Side-chain swaps in a minibinder for a VOC family protein

The target is a VOC family protein from Flavobacteriaceae: MKNTLILISALIISFNVTGQKKELNNCLDKVHLEPSFIAFTTHKNSELGNWYKNTFGLEIVKEFAFSDGSATGVLMKKGEFVVEIFFRNDVLTKSELKQGSNSEQWSGFMKFGFYTDANLVTLKACLKSKNINAGRIFKDDNLGVDLLQVIDPEGNIVEIISRHKK

The starting binder is: NSLADYYSDEELEELGEFLLKEKDLERAAELIELVFEDDEELFNKVLSVDEDSDNEGLRELAKAMKIVKNR

The two are predicted to dock like this:
Amino acid sequence: MKNTLILISALIISFNVTGQKKELNNCLDKVHLEPSFIAFTTHKNSELGNWYKNTFGLEIVKEFAFSDGSATGVLMKKGEFVVEIFFRNDVLTKSELKQGSNSEQWSGFMKFGFYTDANLVTLKACLKSKNINAGRIFKDDNLGVDLLQVIDPEGNIVEIISRHKK
Amino acid sequence: NSLADYYSDEELEELGEFLLKEKDLERAAELIELVFEDDEELFNKVLSVDEDSDNEGLRELAKAMKIVKNR
């Protein structure tokens, strides 16, 4: 069975700069890439889809179901923000997989982020007024930003980043 | 450390304007408590907002902050 509906994208590029030089592969570094989407897998009765739709004002573009009944899914968009969610019976939760560790102790994708011109303290007040989980506002003077982490119902981190004004 | 090291006047004015839309000072105080629940040091710095400001939002923010302080 082909599973051509699952796409994974990574938005963080890291490389090491040391006294040792590493050769670039001359493949992906040579082509134009633009951010596209993020995808989630969750359980069939999850509210994750409604949460992203309502929290970010996304529009449903497509709904689908696998012919074998193993999964359904939704593709949602607002501008360039694209979210794909698969709802499956055979998903293990993070708690079941990690046996008491937290999400920061697990390898893999940790969080994704957006830049905003919004005032973060007012944004946090609004989010709290709607019972949305929003954490402490952190200042990062080295990067010249403030950030606010918003936590979805399954513990995934969405980081909202405001650049410092001059 | 002054208040300006953490928030601009415009940021606090906008927060105050958001609180005014609640039309309920006790509700505004609840929101402020939630906003600052994990940063008492920052709460105490914002508490210095001028309660006699010309800006209605800043006056509302100051009132809400004092309610939270007195709880």
């Amino acid at each position: 069975m082909k599973n051509t509906l699952i796409l994974i994208s990574a938005l963080i590029i890291s490389f090491n700069v040391t006294g040792q030089k590493k050769e670039l592969n001359n493949c992906l570094d040579k082509v134009h890439l633009e951010p596209s989407f993020i995808a989630f897998t969750t359980h069939k009765n999850s509210e994750l889809g409604n949460w992203y739709k309502n929290t970010f004002g996304l529009e449903i573009v497509k709904e689908f179901a696998f012919s074998d009944g193993s999964a359904t899914g939704v593709l949602m968009k607002k501008g360039e923000f694209v979210v794909e969610i698969f709802f499956r019976n055979d998903v293990l939760t993070k708690s079941e997989l990690k046996q008491g560790s937290n999400s920061e102790q697990w390898s893999g994708f940790m969080k994704f982020g957006f830049y905003t011109d919004a005032n973060l303290v007012t944004l946090k007040a609004c989010l709290k007024s709607k019972n949305i989980n929003a954490g402490r506002i952190f200042k990062d003077d080295n990067l010249g930003v403030d950030l606010l982490q918003v936590i979805d119902p399954e513990g995934n981190i969405v980081e909202i980043i405001s650049r410092h004004k001059k | 450390n002054s208040l300006a090291d953490y928030y601009s006047d415009e940021e606090l004015e906008e927060l105050g304007e958001f609180l005014l839309k609640e039309k309920d000072l006790e509700r505004a105080a609840e929101l402020i408590e939630l906003v600052f629940e994990d940063d008492e040091e920052l709460f105490n710095k914002v508490l210095s907002v001028d309660e006699d400001s010309d800006n209605e939002g800043l006056r509302e923010l100051a009132k809400a902050m004092k309610i939270v302080k007195n709880r």

All structures and binding effects here are computed predictions, not measurements.

Binder Leu15 touches target Val121 and Thr122, Phe18 lies against target Thr122, Ala125 and Cys126, and Leu31 meets target Ser129. Keep or cut Leu15Ile + Phe18Trp + Leu31Met? Cut; predicted binding worsens greatly, with no reliable pose. All three remain hydrophobic, so shape may matter on this target helix.

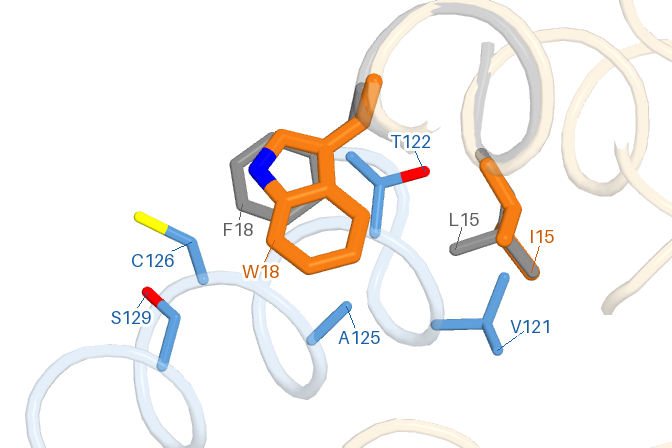
Phe18Trp and Leu15Ile near target Val121, Thr122 and Ala125, with old side chains gray, new ones orange and target residues blue. Each close-up shows one of several predicted models, with close polar atoms joined by dashes; the text goes by what most predictions agree on, which may be fewer bonds.

Binder Asp5 grazes target Lys139, while Phe18 and Leu31 rest on the target helix. Does Asp5Asn + Phe18Lys + Leu31Phe make the binder stickier? No, it is predicted to be far less sticky. Lysine may bring an unpartnered charge onto the patch the ring covered.

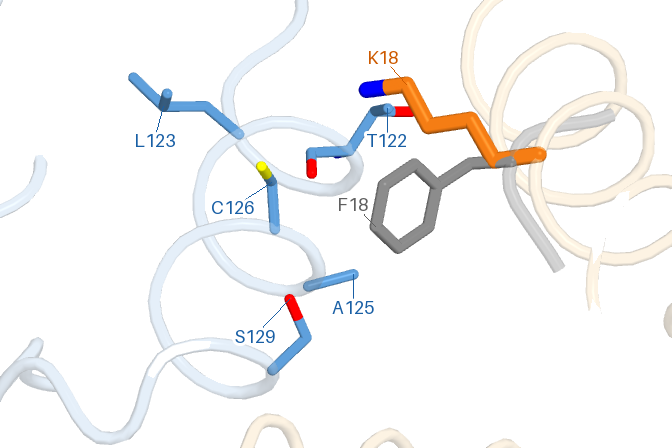
Phe18Lys near target Thr122, Ala125 and Cys126.

Binder Glu14, Leu15 and Phe18 all touch target Thr122, and Asp39 forms a salt bridge with target Arg136. Is Glu14Lys + Leu15Gln + Phe18Tyr + Asp39Thr predicted to strengthen or weaken binding? To weaken it sharply. Added polarity at 15 and 18 could spoil hydrophobic packing, and threonine cannot keep the salt bridge.

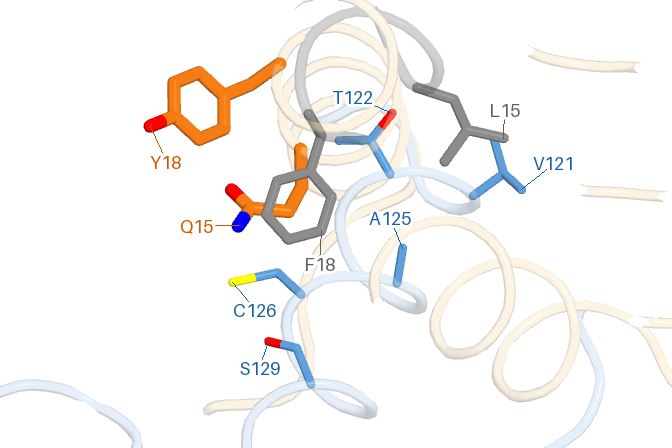
Phe18Tyr and Leu15Gln near target Val121, Thr122 and Ala125.

Binder Tyr7 touches target Val121, Glu11 meets target Asn119, and Phe18 and Val35 share target Ala125. Would Tyr7Ile + Glu11Tyr + Phe18His + Val35Glu make the binder better? Probably not; it looks far worse in the prediction. Histidine and glutamate may be too polar to sit against alanine's methyl group.

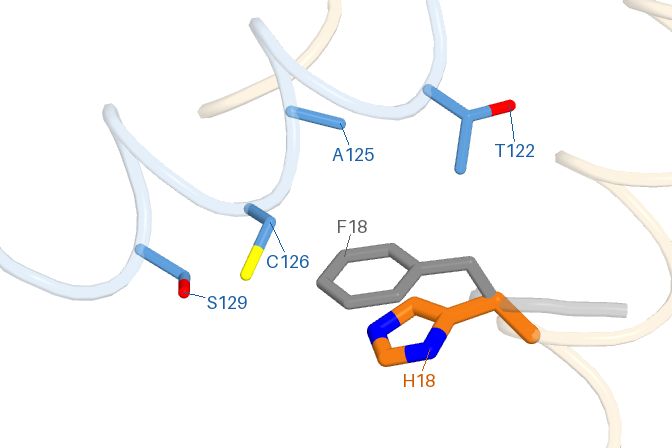
Phe18His near target Thr122, Ala125 and Cys126.

Binder Leu15 leans on target Val121, Leu34 leans on target Lys128, and Glu37 pairs with that lysine's charge. Might Leu15Tyr + Leu34Tyr + Glu37Leu bind more poorly? Yes, much poorer binding is expected. The charge pair is removed, and the tyrosines may be too bulky for the leucines' places.

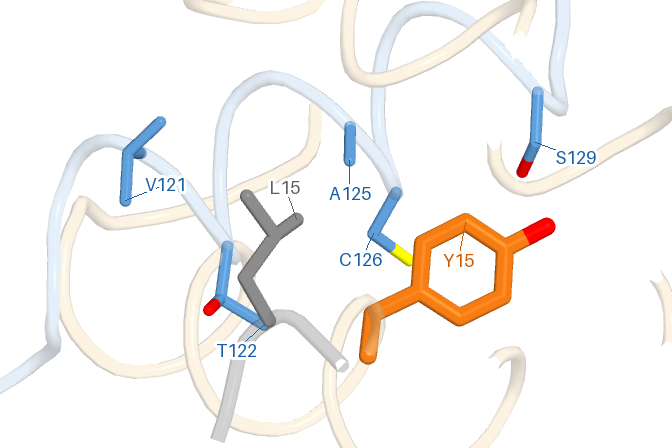
Leu15Tyr near target Val121, Thr122 and Ala125.

Binder Phe36 only brushes target Val121, while Lys23 in a loop and Val46 in the third helix make no lasting target contact. What is the call on Lys23Pro + Phe36Val + Val46Ala? Keep; predicted binding improves greatly, and this design becomes the incumbent.

None of the new residues steadily touches the target. Elsewhere, binder Glu11 gains contact with target Val121 but nears the like-charged target Asp146, binder Leu31 reaches target Lys128, and the Glu37 and Asp39 salt bridges disappear. These contacts do not readily explain the gain. A stiffer loop or repacked core may seat the helices better, but no single swap can be credited.

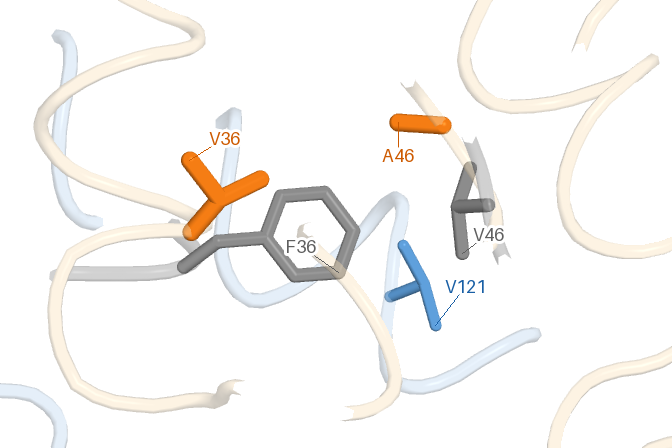
Phe36Val and Val46Ala, with target Val121.

In the new incumbent, Glu10 skims target Asn119, Phe18 and Leu31 lie along the target helix, and Asp39 rests on target Arg136. Does Glu10Asp + Phe18Asp + Leu31His + Asp39Asn make it stickier? No, the model makes it much less sticky. Polar replacements at 18 and 31 probably strip away hydrophobic contact.

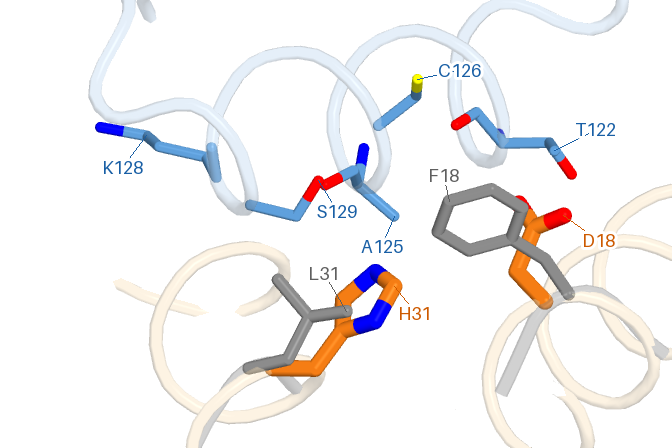
Phe18Asp and Leu31His near target Ala125, Lys128 and Ser129.

Binder Glu14 hydrogen-bonds to target Asn119, which Glu10 grazes, while Leu31 and Leu34 both touch target Lys128. Does Glu10Val + Glu14Asp + Leu31Ala + Leu34Met strengthen or weaken predicted binding? It weakens it greatly, leaving the placement uncertain. Aspartate and alanine may be too short to reach their predecessors' partners.

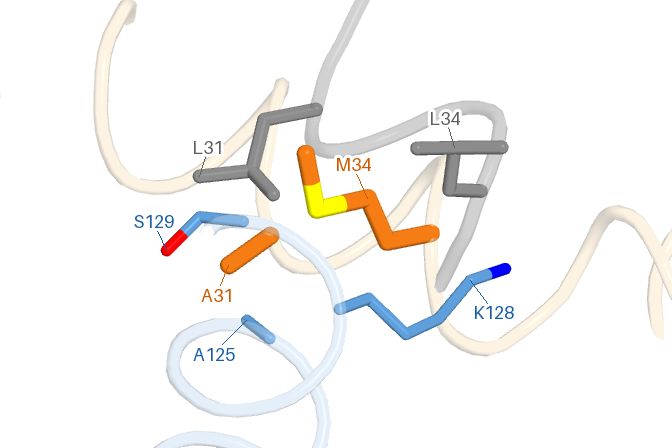
Leu34Met and Leu31Ala near target Ala125, Lys128 and Ser129.

Binder Tyr6 hydrogen-bonds to the backbone of target Lys139, Glu14 bonds to target Asn119, and Leu31 touches target Lys128 and Ser129. Would Tyr6Met + Glu14Phe + Leu31Phe improve the binder? Probably not; the computed result is far worse. The new side chains at 6 and 14 lack the oxygens for those bonds, a plausible cost.

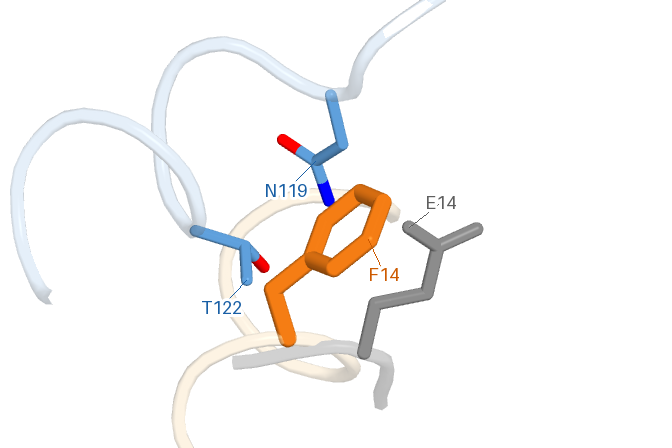
Glu14Phe near target Asn119 and Thr122.

Binder Glu14 holds target Asn119, while Leu15 and Phe18 cover the target surface from Val121 to Cys126. Might Glu14Lys + Leu15Ala + Phe18Asn bind more poorly? Yes, far poorer binding is expected. Shrinking both hydrophobic residues probably hollows out the center of the interface.

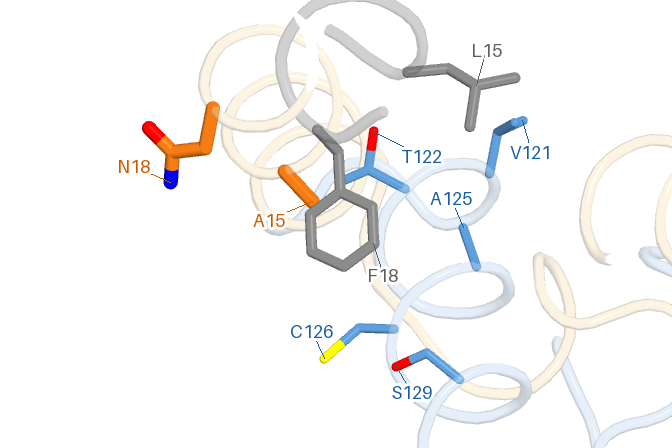
Leu15Ala and Phe18Asn near target Val121, Thr122 and Ala125.

Binder Glu14 and Leu15 meet target Asn119 and Val121, respectively, while Asp38 pairs with target Lys124 and hydrogen-bonds to the backbone of target Arg136. Keep or cut Glu14Arg + Leu15Glu + Asp38Gly? Cut; predicted binding falls steeply. Glycine has no side chain for either link, and glutamate probably suits the valine poorly.

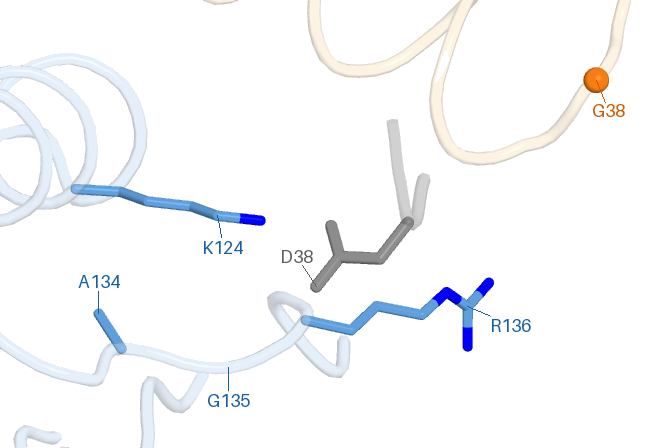
Asp38Gly near target Lys124 and Arg136.

Binder Glu11 forms a salt bridge with target Lys139, Glu14 bonds to target Asn119, and Phe18 and Leu31 line the target helix. Does Glu11Arg + Glu14Asn + Phe18Leu + Leu31Arg make the binder stickier? No, it is modelled as far less sticky. The arginines could be repelled by target Lys139 and Lys128, and leucine may cover less than the ring did.

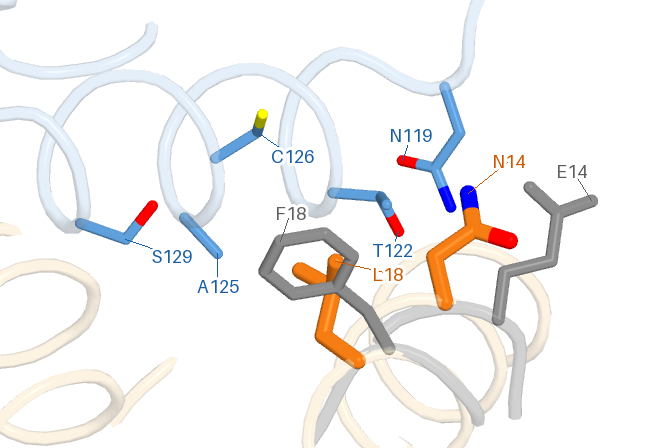
Phe18Leu and Glu14Asn near target Asn119, Thr122 and Ala125.

Binder Tyr6 and Tyr7 both lie against target Lys139, Tyr7 also touches target Val121, and Glu14 bonds to target Asn119. Is Tyr6Trp + Tyr7Ala + Glu14Asn predicted to strengthen or weaken binding? To weaken it severely. Losing the ring at 7 may leave a gap, and asparagine may fall short of its partner.

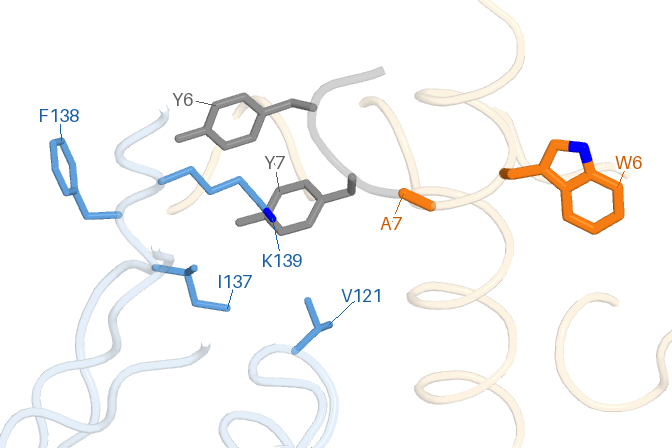
Tyr6Trp and Tyr7Ala near target Val121, Ile137 and Lys139.

Binder Glu14 touches and hydrogen-bonds to target Asn119, whereas Leu12, Ile32 and Asn55 have no consistent target partner. Would Leu12Met + Glu14Gln + Ile32Ala + Asn55Ser make the binder better? Probably, yes. Predicted binding plainly improves, and this design takes over as the incumbent.

Gln14 keeps both interactions, likely because it has glutamate's length and an amide suited to pairing with asparagine. The other new residues stay clear of the target. Binder Tyr7 gains contact with target Ile137, while Glu11 lets go of target Asn119 and Leu15 loses a backbone hydrogen bond with target Thr122. Which swap drives the gain is unresolved.

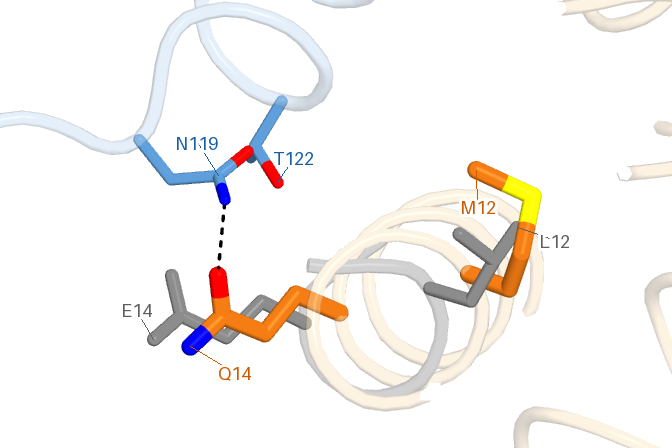
Glu14Gln and Leu12Met, with target Asn119 and Thr122.

Binder Tyr7 now spans target Val121, Ile137 and Lys139, Leu15 touches the same valine, and Asp38 links target Lys124 and Arg136. Might Tyr7Ile + Leu15Met + Asp38Ala bind more poorly? Yes, much poorer binding is expected. Alanine cannot make those polar links, and isoleucine may not match the ring's reach.

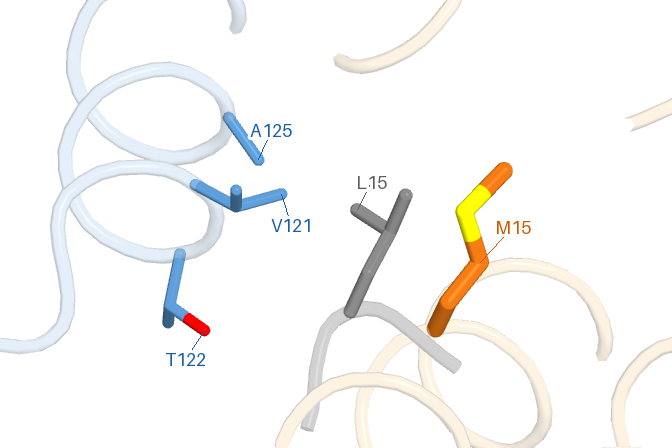
Leu15Met near target Val121, Thr122 and Ala125.

Binder Leu15 rests on target Val121, which Leu42 skims, while Asp38 pairs with target Lys124 and joins Asp39 against target Arg136. What is the call on Leu15Val + Asp38Lys + Asp39Glu + Leu42Ala? Cut; predicted binding is far worse. Lysine at 38 would face positive charges, probably turning attraction into repulsion.

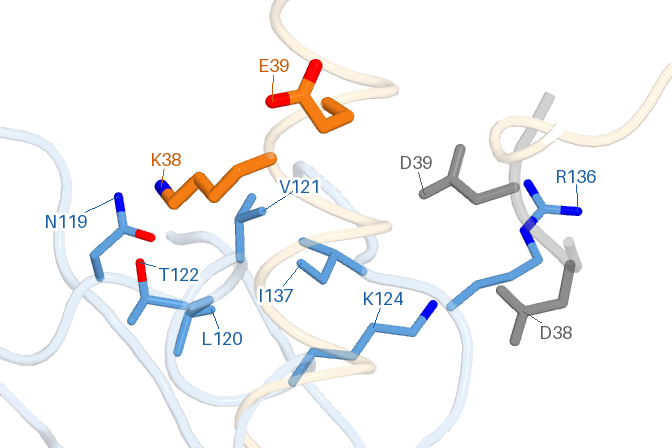
Asp38Lys and Asp39Glu near target Lys124 and Arg136.

Binder Phe18 covers target Thr122, Ala125 and Cys126, while Met12 and Glu41 make no stable target contact. Does Met12Leu + Phe18Asp + Glu41Asp make the binder stickier? No, far less sticky, by prediction. Phe18Asp is the likeliest cause, since the other swaps are mild and one merely restores the original leucine.

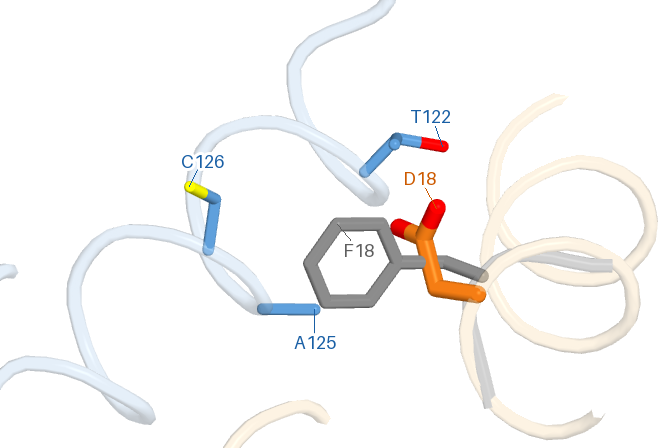
Phe18Asp near target Thr122, Ala125 and Cys126.

Binder Tyr7 and Glu11 both engage target Val121 and Lys139, Phe18 sits on the target helix, and Leu42 brushes the valine. Is Tyr7Val + Glu11Lys + Phe18Val + Leu42Ser predicted to strengthen or weaken binding? To weaken it greatly. Valines probably cannot fill the rings' space, and lysine forfeits the salt bridge to target Lys139.

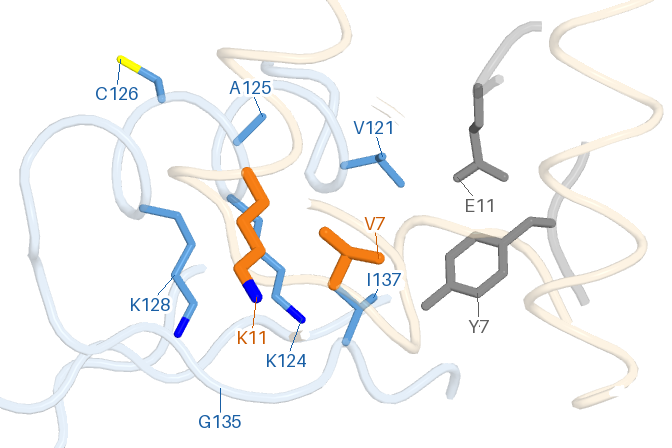
Glu11Lys and Tyr7Val, with target Val121, Lys124 and Ile137.

The best design overall carries Leu12Met + Glu14Gln + Lys23Pro + Ile32Ala + Phe36Val + Val46Ala + Asn55Ser. Its interface is confidently modelled, and it is predicted to bind far better than the start.

Its sequence is: NSLADYYSDEEMEQLGEFLLKEPDLERAAELAELVVEDDEELFNKALSVDEDSDSEGLRELAKAMKIVKNR

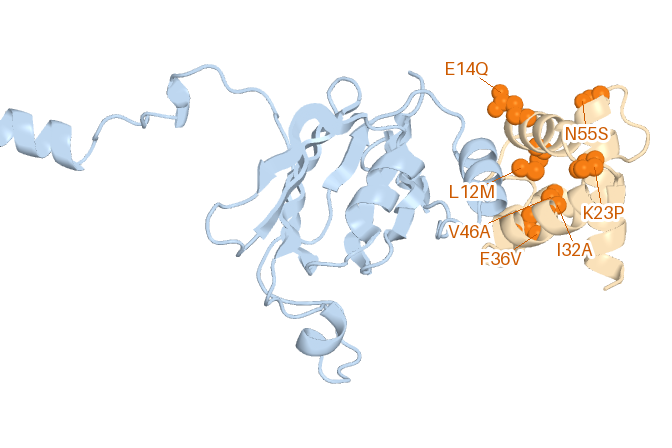
The final complex, with the target pale blue, the binder pale orange and side chains changed from the start as orange spheres.

What does this target want from a binder? The predictions favor a closely fitted hydrophobic face along its helix: binder Leu15 on target Val121, Phe18 over target Thr122, Ala125 and Cys126, Val35 against target Ala125, and Leu31 and Leu34 along target Lys128. Around that face they favor tyrosines at binder 6 and 7 against target Lys139, glutamate at 11 to pair with that lysine, glutamine or glutamate at 14 for target Asn119, and aspartate at 38 for target Lys124 and Arg136.

They argue against positive charge facing those basic target residues, shorter side chains at binder 14, and replacing Leu15, Phe18, Leu31 or Asp38. The predicted gains came with swaps mostly away from the interface. Because swaps always came in groups, each preference remains an inference.